Side-chain edits to an antibody Fv against an actinomycete helix-turn-helix protein

The target was a helix-turn-helix domain-containing protein from Actinomycetes. Its site was largely helical, with two adjacent tryptophans among polar, basic and small nonpolar residues, and it extended onto a helix nearer the C-terminus. All structures and binding outcomes described here were predicted by computer, and none came from an experiment.

Target sequence: MSVTSSTVPFYQRHDEELLTLSDVAEILKTPENTLRWWRQVGKGPQFFKIGRRLVTTAGDVRQFTREQRLAARPLIPEPRRY

Starting Fv: VH: EVKLVESGGGLVKPGGSLKLSCAASGFTLKDYVMSWVRQTPEKRLEWVVSIASEDMPQYLDSVKGRFTVSRDNARNILYLQMTSLRSEDTAMYFCARLGEIRRFRTNYMDVWGAGTSVTVSS VL: DVLMTQTPLSLPVSLGDQASISCRSSQTSSLEGFFFPIDWFLQKPGQSPKLLIYKISNRASGVPDRFSGSGSGTDFTLKISRVEAEDLGVYYCFQDSMLPMTFGGGTKLEIK

In silico complex, binder last:
Amino acid sequence: MSVTSSTVPFYQRHDEELLTLSDVAEILKTPENTLRWWRQVGKGPQFFKIGRRLVTTAGDVRQFTREQRLAARPLIPEPRRY
Amino acid sequence: EVKLVESGGGLVKPGGSLKLSCAASGFTLKDYVMSWVRQTPEKRLEWVVSIASEDMPQYLDSVKGRFTVSRDNARNILYLQMTSLRSEDTAMYFCARLGEIRRFRTNYMDVWGAGTSVTVSS
Amino acid sequence: DVLMTQTPLSLPVSLGDQASISCRSSQTSSLEGFFFPIDWFLQKPGQSPKLLIYKISNRASGVPDRFSGSGSGTDFTLKISRVEAEDLGVYYCFQDSMLPMTFGGGTKLEIK
């Protein structure tokens, strides 16, 4: 959870809100280098570029965590095909 | 016919250098995430480095700055340049194919070479 | 770092017995319900490791159906329903979800 001046918890933030790599690292408690590695191998939340910055949406992060919670024996949705 | 063959191991003194090679056949090296994994004399397996075709390798912290992974895509060879070698680097070094970069279902080390031995001893 | 702890370190069996090997991950964060699938490798004497099971429960090509994997959360198990001589060697669990990628310490499956 972010420790910013905002009192809005992550689960209440709008799906379209943009999050930077640093924001996602804080939310998921996952180092930025692991997130960058996930992106290279097609895992993790889906990031895209605005200029030089990598961003994703709060909705994409929530979708990722939902998929992680459901995964054991259930099929995990395949990432986008290239 | 998918195969990985390592070479370049040997005996070296602490502070020395070695360059390991991993010749790949039966698949195109640049399409896969490739890794070096080492096995210590105590039989512990330790991941060393992985490289995707995007040239942003990820290293074990204890080797970062001393080891450099690289590829020769024309020859289909993966390299591991090792410098400032320490006794703790003594191990059998394996080259392994982790998974195809564009196919997320294949992220597992399905092909390993036979390994090349590195001994760092004074 | 995610520590992978295997038990037992040595597992003596008779041919035909069932064998069970445990692997536990030391996840330092389970926030948002992270799932860390693991793989299993078998290393026979004088050989390199060979992939046995991937993503907890999927058998690699050519692996007999007497091998099965299961697990949830941080606890994972490899079972061999009827041990054969070719099953002897050292079994390792492995995760590549968090950097650094890590292996378990190994379980030696041996006769007697």

Binder residues are marked HC (heavy chain) or LC (light chain), and unmarked residues belong to the target. Numbering runs sequentially along each chain and follows no antibody scheme. In the starting model, both chains gathered around Trp37, while CDR-L1 reached the helix bearing Phe64 and Gln68. Each round was compared with the parent sequence, meaning the best design up to that point.

Round 1 made HC Phe104Trp in CDR-H3, where the phenylalanine only grazed Gly42. In this binder, the edit did not appreciably alter predicted binding. The tryptophan brushed Val41 and Lys43, and LC Phe35 lost contact with Ala71. The larger ring apparently found no surface to settle against.

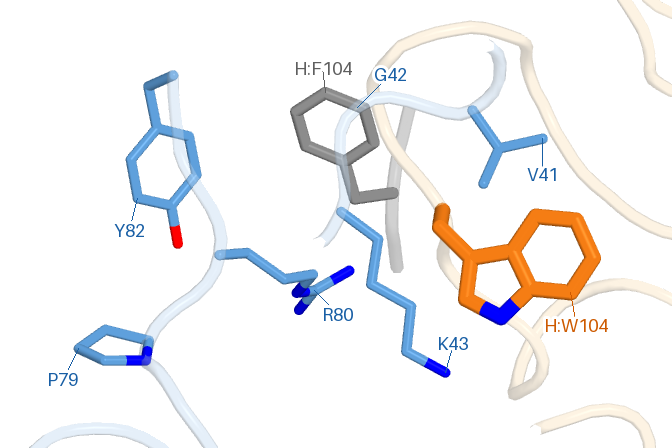
HC Phe104Trp near target Val41, Gly42 and Lys43, with the old side chain gray, the new one orange and target residues blue. Here and below, any dashes link polar atoms that lie close in one sampled model; only those that persist from model to model count as bonds in the text.

Round 2 made LC Gly33Val in CDR-L1, at a glycine in marginal contact with Gln68 and Arg69. Benchmarked against the parent sequence, the variant ranked about equally for predicted binding. The valine rested on Thr65, but this small patch seemed to add little.

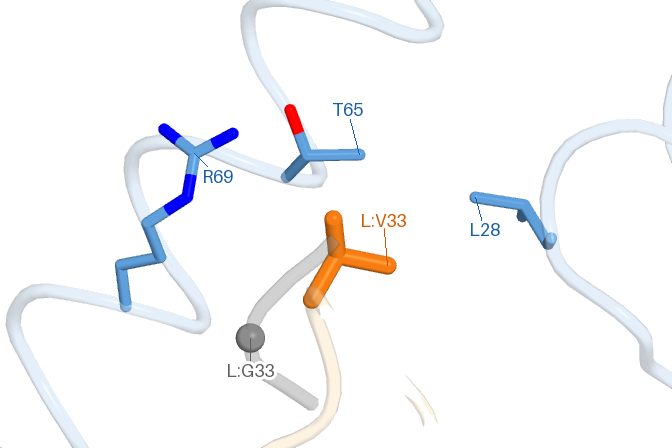
LC Gly33Val with target Leu28, Thr65 and Arg69.

Round 3 combined HC Arg105Gly + LC Leu31Phe + LC Gly33Ile. The CDR-H3 arginine had no lasting target contact, while in CDR-L1 the leucine skimmed Ile27 and the glycine skimmed Gln68 and Arg69. The computed verdict was neutral for binding. LC Phe31 lay against Lys29, LC Ile33 made only glancing contacts and HC Gly105 made none that persisted. LC Phe35 lost its packing against Gln68, so gain and loss may have cancelled.

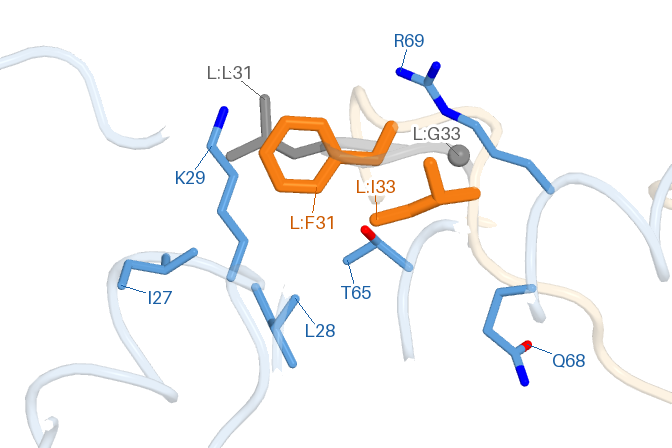
LC Leu31Phe + LC Gly33Ile with target Ile27, Lys29, Thr65, Gln68 and Arg69.

Round 4 made LC Ser57Thr in CDR-L2, where the serine had no stable contact with the target. Taken on its own, the edit appeared binding-neutral in the model. The threonine reached Leu75, a contact probably too peripheral to matter.

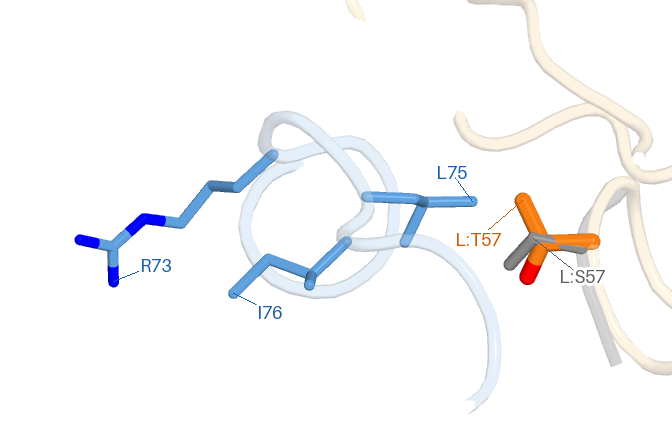
LC Ser57Thr with target Arg73, Leu75 and Ile76.

Round 5 made LC Ser97Leu in CDR-L3, where the serine's backbone hydrogen-bonded to Trp38. The edit left predicted binding essentially unchanged. The leucine kept that bond and added side-chain packing on Trp38. The binder also shifted, giving HC Gln58 a hydrogen bond to Asn33 but costing LC Phe35 its packing on Gln68 and Ala71, which may have offset the gains.

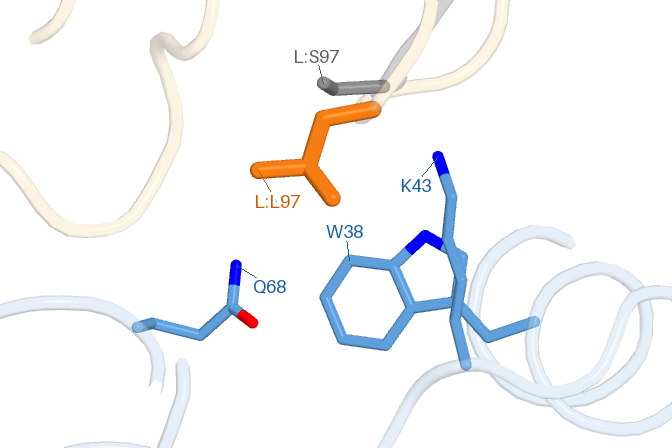
LC Ser97Leu with target Trp38, Lys43 and Gln68.

Round 6 combined HC Glu54Asp + LC Ser97Ile + LC Leu99Met. The CDR-H2 glutamate lightly touched Gln40, while in CDR-L3 the serine made its backbone bond to Trp38 and the leucine lay on Trp37. Against the parent sequence, the variant ranked higher for predicted binding, and all three edits were carried forward. LC Ile97 kept the backbone bond and packed against Trp38. LC Met99 spanned Asn33, Thr34 and Trp37, with a backbone hydrogen bond to Thr34, whereas HC Asp54 had no persistent contact.

Elsewhere, HC Leu98 met Trp37, and HC Gln58 and LC Ser30 hydrogen-bonded to the backbones of Asn33 and Lys29, respectively. The salt bridge from LC Asp96 to Lys43 was lost, as was the packing of HC Gln58 on Trp37 and of LC Phe35 on Gln68. Fuller nonpolar coverage of the two tryptophans plausibly explained the gain, although no single edit could be credited.

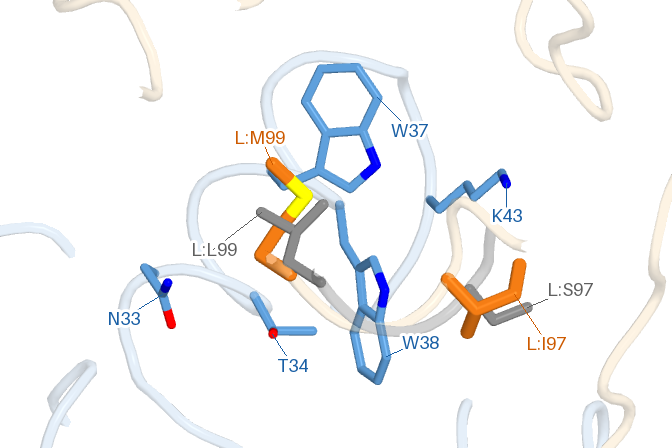
LC Ser97Ile + LC Leu99Met with target Asn33, Thr34, Trp37 and Trp38.

Round 7 made HC Gln58Phe in CDR-H2, replacing the glutamine that now bonded to the Asn33 backbone. The change was predicted to stabilize binding and joined the parent sequence. The ring packed against Arg36, Trp37 and Gln40. HC Ser53 gained a backbone hydrogen bond to Gln40, HC Met56 exchanged its own for packing, and HC Phe104 settled on Val41, while LC Met99 left Asn33. A flat nonpolar ring likely suited the surface formed by the indole and the aliphatic stems of arginine and glutamine.

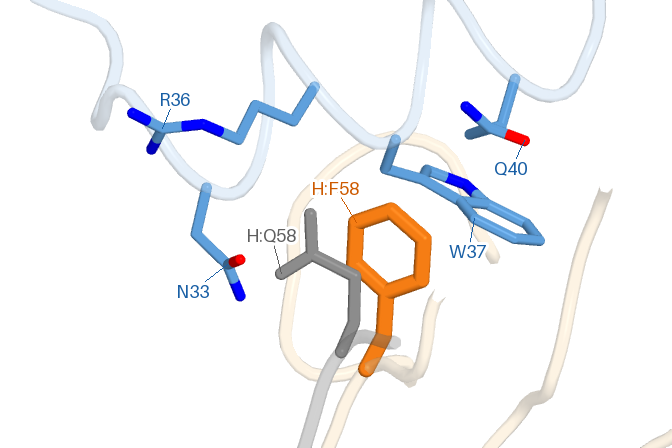
HC Gln58Phe with target Asn33, Arg36, Trp37 and Gln40.

Round 8 made HC Glu100Val at a CDR-H3 position with no consistent target contact. By itself, the edit appeared neutral for predicted binding. The valine did not engage the target either. HC Phe104 lost its packing on Val41 and Gly42, suggesting that those contacts contributed little.

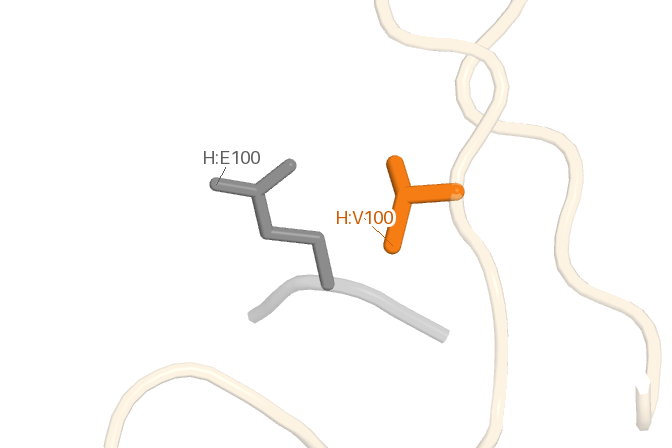
HC Glu100Val, with the old binder laid onto the new pose and no target residue near enough to draw.

Round 9 made HC Met56Glu in CDR-H2, where the methionine leaned on Gln40. In this binder, the edit made no clear difference to computed binding. The glutamate kept the packing and added a hydrogen bond to Gln40, whose value may have been spent on desolvating the carboxylate.

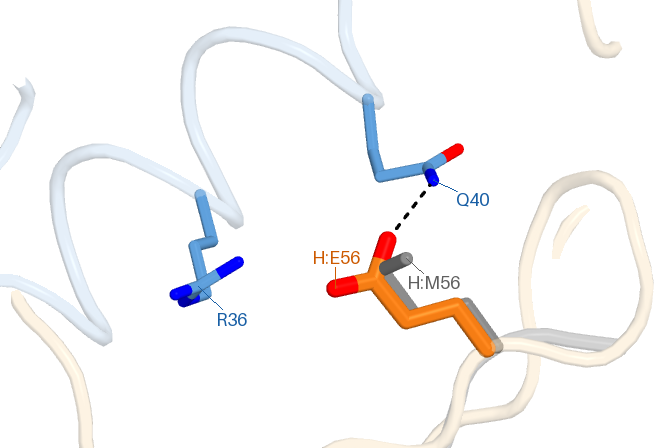
HC Met56Glu with target Arg36 and Gln40.

Round 10 made HC Phe104Pro, removing the ring that lay over Val41 and Gly42. The variant ranked about level with the parent sequence for predicted binding. Proline covered the same residues, so this contact did not seem to require an aromatic group.

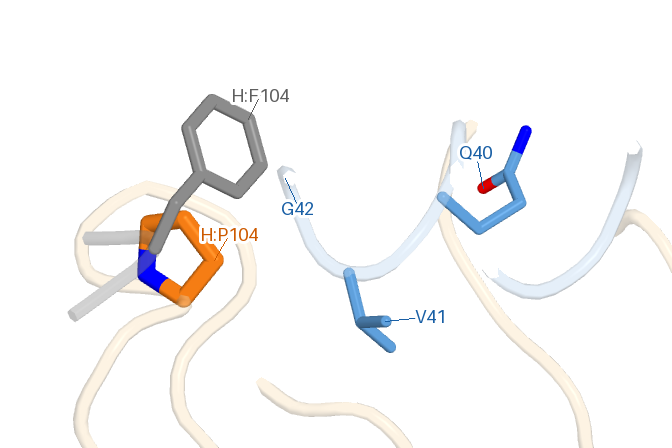
HC Phe104Pro with target Gln40, Val41 and Gly42.

Round 11 made HC Phe58Tyr, adding a hydroxyl to the ring seated against Arg36, Trp37 and Gln40. The computed verdict was destabilizing for binding, and the phenylalanine stayed. The tyrosine kept that packing and hydrogen-bonded to the Arg36 backbone, while LC Met98 lost contact with Thr34. The contacts did not clearly explain the decline, though burying the hydroxyl may have cost more than its bond returned.

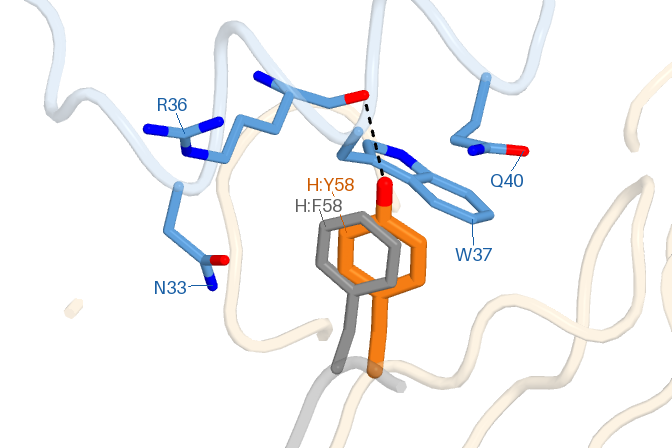
HC Phe58Tyr with target Asn33, Arg36, Trp37 and Gln40.

Round 12 combined HC Phe104Gln + LC Phe34Lys + LC Phe35Ala. HC Phe104 covered Val41 and Gly42. In CDR-L1, LC Phe34 packed against Phe64, Thr65 and Gln68, and LC Phe35 lay on Ala71 and Ala72 with its backbone hydrogen-bonded to Gln68. Taken together, the edits appeared to disfavor binding in the model and were dropped. LC Lys34 only grazed Ala72, and the other two new residues made no stable contact. The binder moved, bringing HC Asp54 to Gln40 and LC Leu31 to Phe64, but breaking the HC Ser53 backbone bond to Gln40 and the LC Ser30 packing on Lys29. Stripping aromatic cover from the Phe64 helix was a likely cause, although the edits were not tested separately.

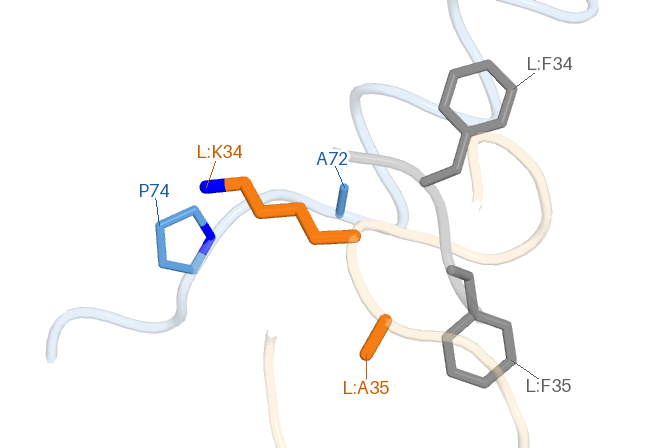
LC Phe34Lys + LC Phe35Ala with target Ala72 and Pro74, the old binder laid onto the new pose.

Round 13 made HC Met56Leu at the methionine resting on Gln40. The edit did not noticeably change predicted binding. Leucine packed on the same residue, apparently an adequate nonpolar substitute, although LC Phe35 lost a backbone hydrogen bond to Gln68.

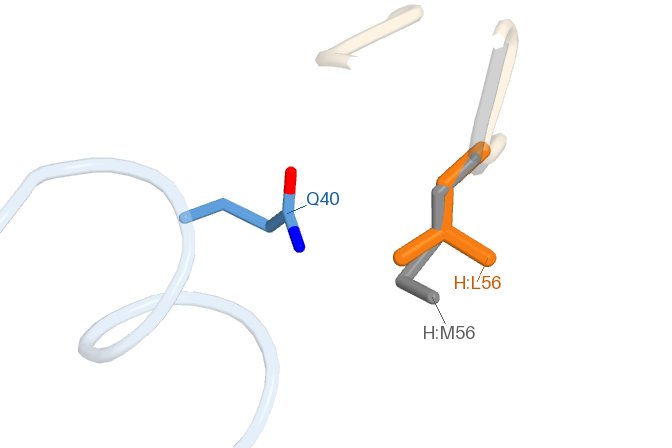
HC Met56Leu with target Gln40.

Round 14 combined LC Ser29Ile + LC Ser30Lys + LC Asp96Gly. In CDR-L1, LC Ser29 brushed Lys29, while LC Ser30 packed on that lysine and hydrogen-bonded to its backbone. In CDR-L3, the backbone of LC Asp96 bonded to Trp37. Compared with the parent sequence, the variant ranked lower for predicted binding and was set aside. LC Gly96 kept its bond, LC Ile29 had no lasting contact, and LC Lys30 retained the packing without the hydrogen bond. The binder shifted, LC Phe35 lost its hydrogen bonds to Gln68, and HC Phe104 left Val41. The lost bonds and a positive charge placed beside Lys29 could both have contributed.

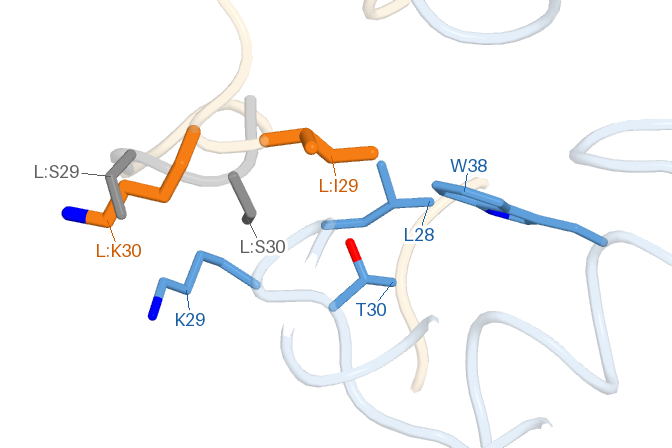
LC Ser29Ile + LC Ser30Lys with target Leu28, Lys29, Thr30 and Trp38.

Round 15 made HC Phe104Tyr at the ring covering Val41 and Gly42. In this binder, predicted binding stayed about the same. The tyrosine made the same contacts, consistent with a tolerant position where a hydroxyl added little.

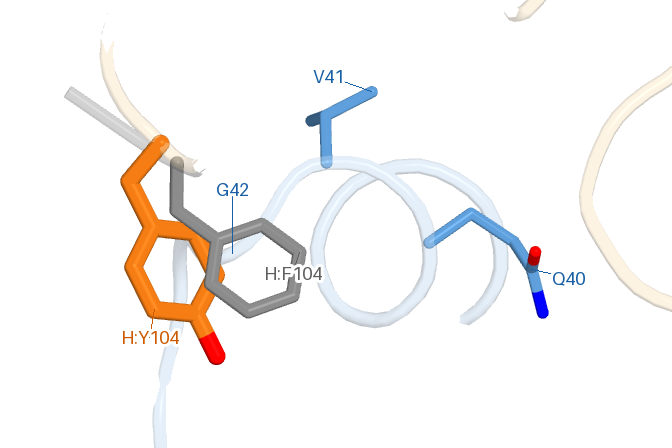
HC Phe104Tyr with target Gln40, Val41 and Gly42.

Round 16 combined HC Val33Ile + HC Met56Glu + LC Phe35Met. The CDR-H1 valine touched Trp37, the methionine touched Gln40, and the phenylalanine engaged Gln68, Ala71 and Ala72. As a group, the edits appeared binding-neutral in the model. HC Ile33 stayed on Trp37, and HC Glu56 formed a salt bridge with Arg36 and a hydrogen bond to Gln40, but LC Met35 scarcely reached Ala72. The polar gains may have balanced the losses in CDR-L1.

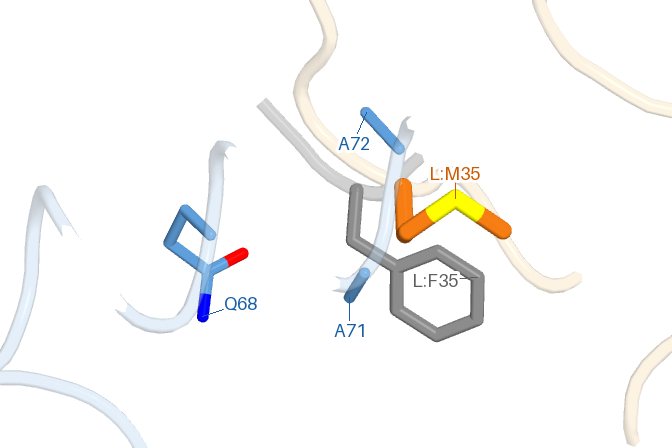
LC Phe35Met with target Gln68, Ala71 and Ala72.

Round 17 made LC Ser29Gln, at a serine in faint contact with Lys29. The edit had no evident effect on computed binding. The longer side chain skirted Leu28, Lys29 and Thr30 and probably remained mostly in solvent.

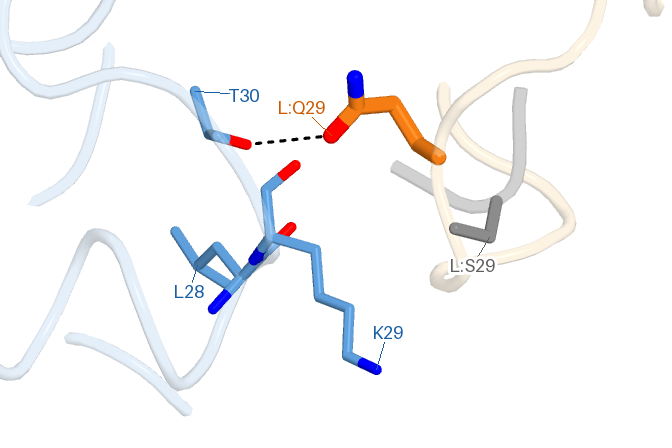
LC Ser29Gln with target Leu28, Lys29 and Thr30.

Round 18 combined HC Phe58Ile + HC Leu98Ile + HC Phe104Leu. HC Phe58 sat against Arg36, Trp37 and Gln40, while in CDR-H3 HC Leu98 touched Trp37 and HC Phe104 covered Val41 and Gly42. Benchmarked against the parent sequence, the variant ranked lower for predicted binding. HC Ile58 packed on Asn33, Arg36 and Trp37 but not Gln40, and both edited CDR-H3 residues disengaged. In the shifted complex, the CDR-H2 backbone found new hydrogen bonds to Arg36 and Gln40, but HC Ser53 lost its backbone bond and HC Met56 and LC Ser30 lost their packing. Thinner coverage of Trp37 and Gln40 was a plausible cause that could not be assigned to one edit.

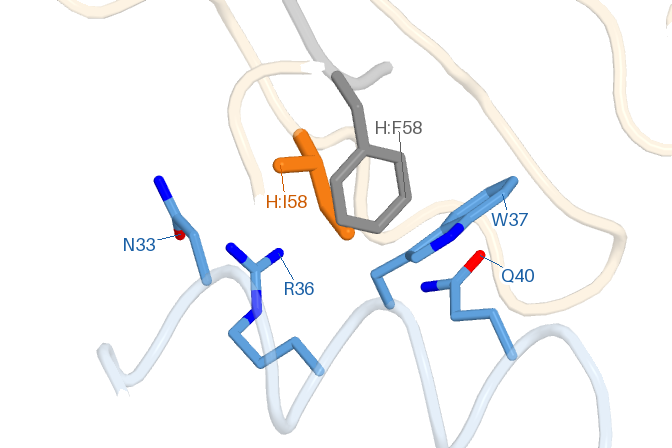
HC Phe58Ile with target Asn33, Arg36, Trp37 and Gln40.

The best design overall came from round 7 and carried HC Glu54Asp + HC Gln58Phe + LC Ser97Ile + LC Leu99Met. It ranked far above the starting Fv for predicted binding, and its interface was modelled with moderate confidence.

Final Fv: VH: EVKLVESGGGLVKPGGSLKLSCAASGFTLKDYVMSWVRQTPEKRLEWVVSIASDDMPFYLDSVKGRFTVSRDNARNILYLQMTSLRSEDTAMYFCARLGEIRRFRTNYMDVWGAGTSVTVSS VL: DVLMTQTPLSLPVSLGDQASISCRSSQTSSLEGFFFPIDWFLQKPGQSPKLLIYKISNRASGVPDRFSGSGSGTDFTLKISRVEAEDLGVYYCFQDIMMPMTFGGGTKLEIK

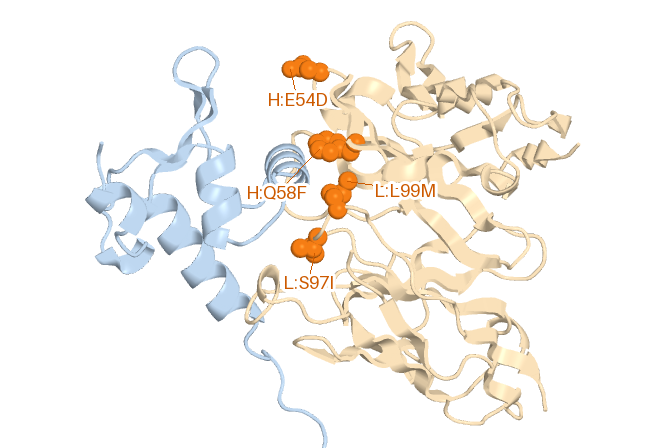
The whole final complex, with the target pale blue, the binder pale orange and side chains that differ from the start as orange spheres.

The predictions favored a binder that surrounded Trp37 and Trp38 with nonpolar side chains. The clearest preference was for phenylalanine at HC 58, lying across Arg36, Trp37 and Gln40, where it outranked both glutamine and tyrosine. HC Val33, HC Leu98, LC Met99 and LC Met101 completed the cover of Trp37, and LC Ile97 lay on Trp38. LC Ile97 and LC Met99 were favored only as part of a set, and leucine alone at LC 97 brought no gain. The favored design also kept LC Phe34 and LC Phe35 on the helix from Phe64 to Ala72, with small hydrogen-bonding serines at LC 30 for the Lys29 backbone and at HC 53 for Gln40.

The predictions disfavored a hydroxyl on the HC 58 ring, along with combinations that removed both of those CDR-L1 rings, put lysine beside Lys29, or made HC 58 aliphatic while altering CDR-H3. HC 56 and HC 104 accepted varied single substitutions without benefit, and extra contacts at the rim or a lone added hydrogen bond did not improve predicted binding.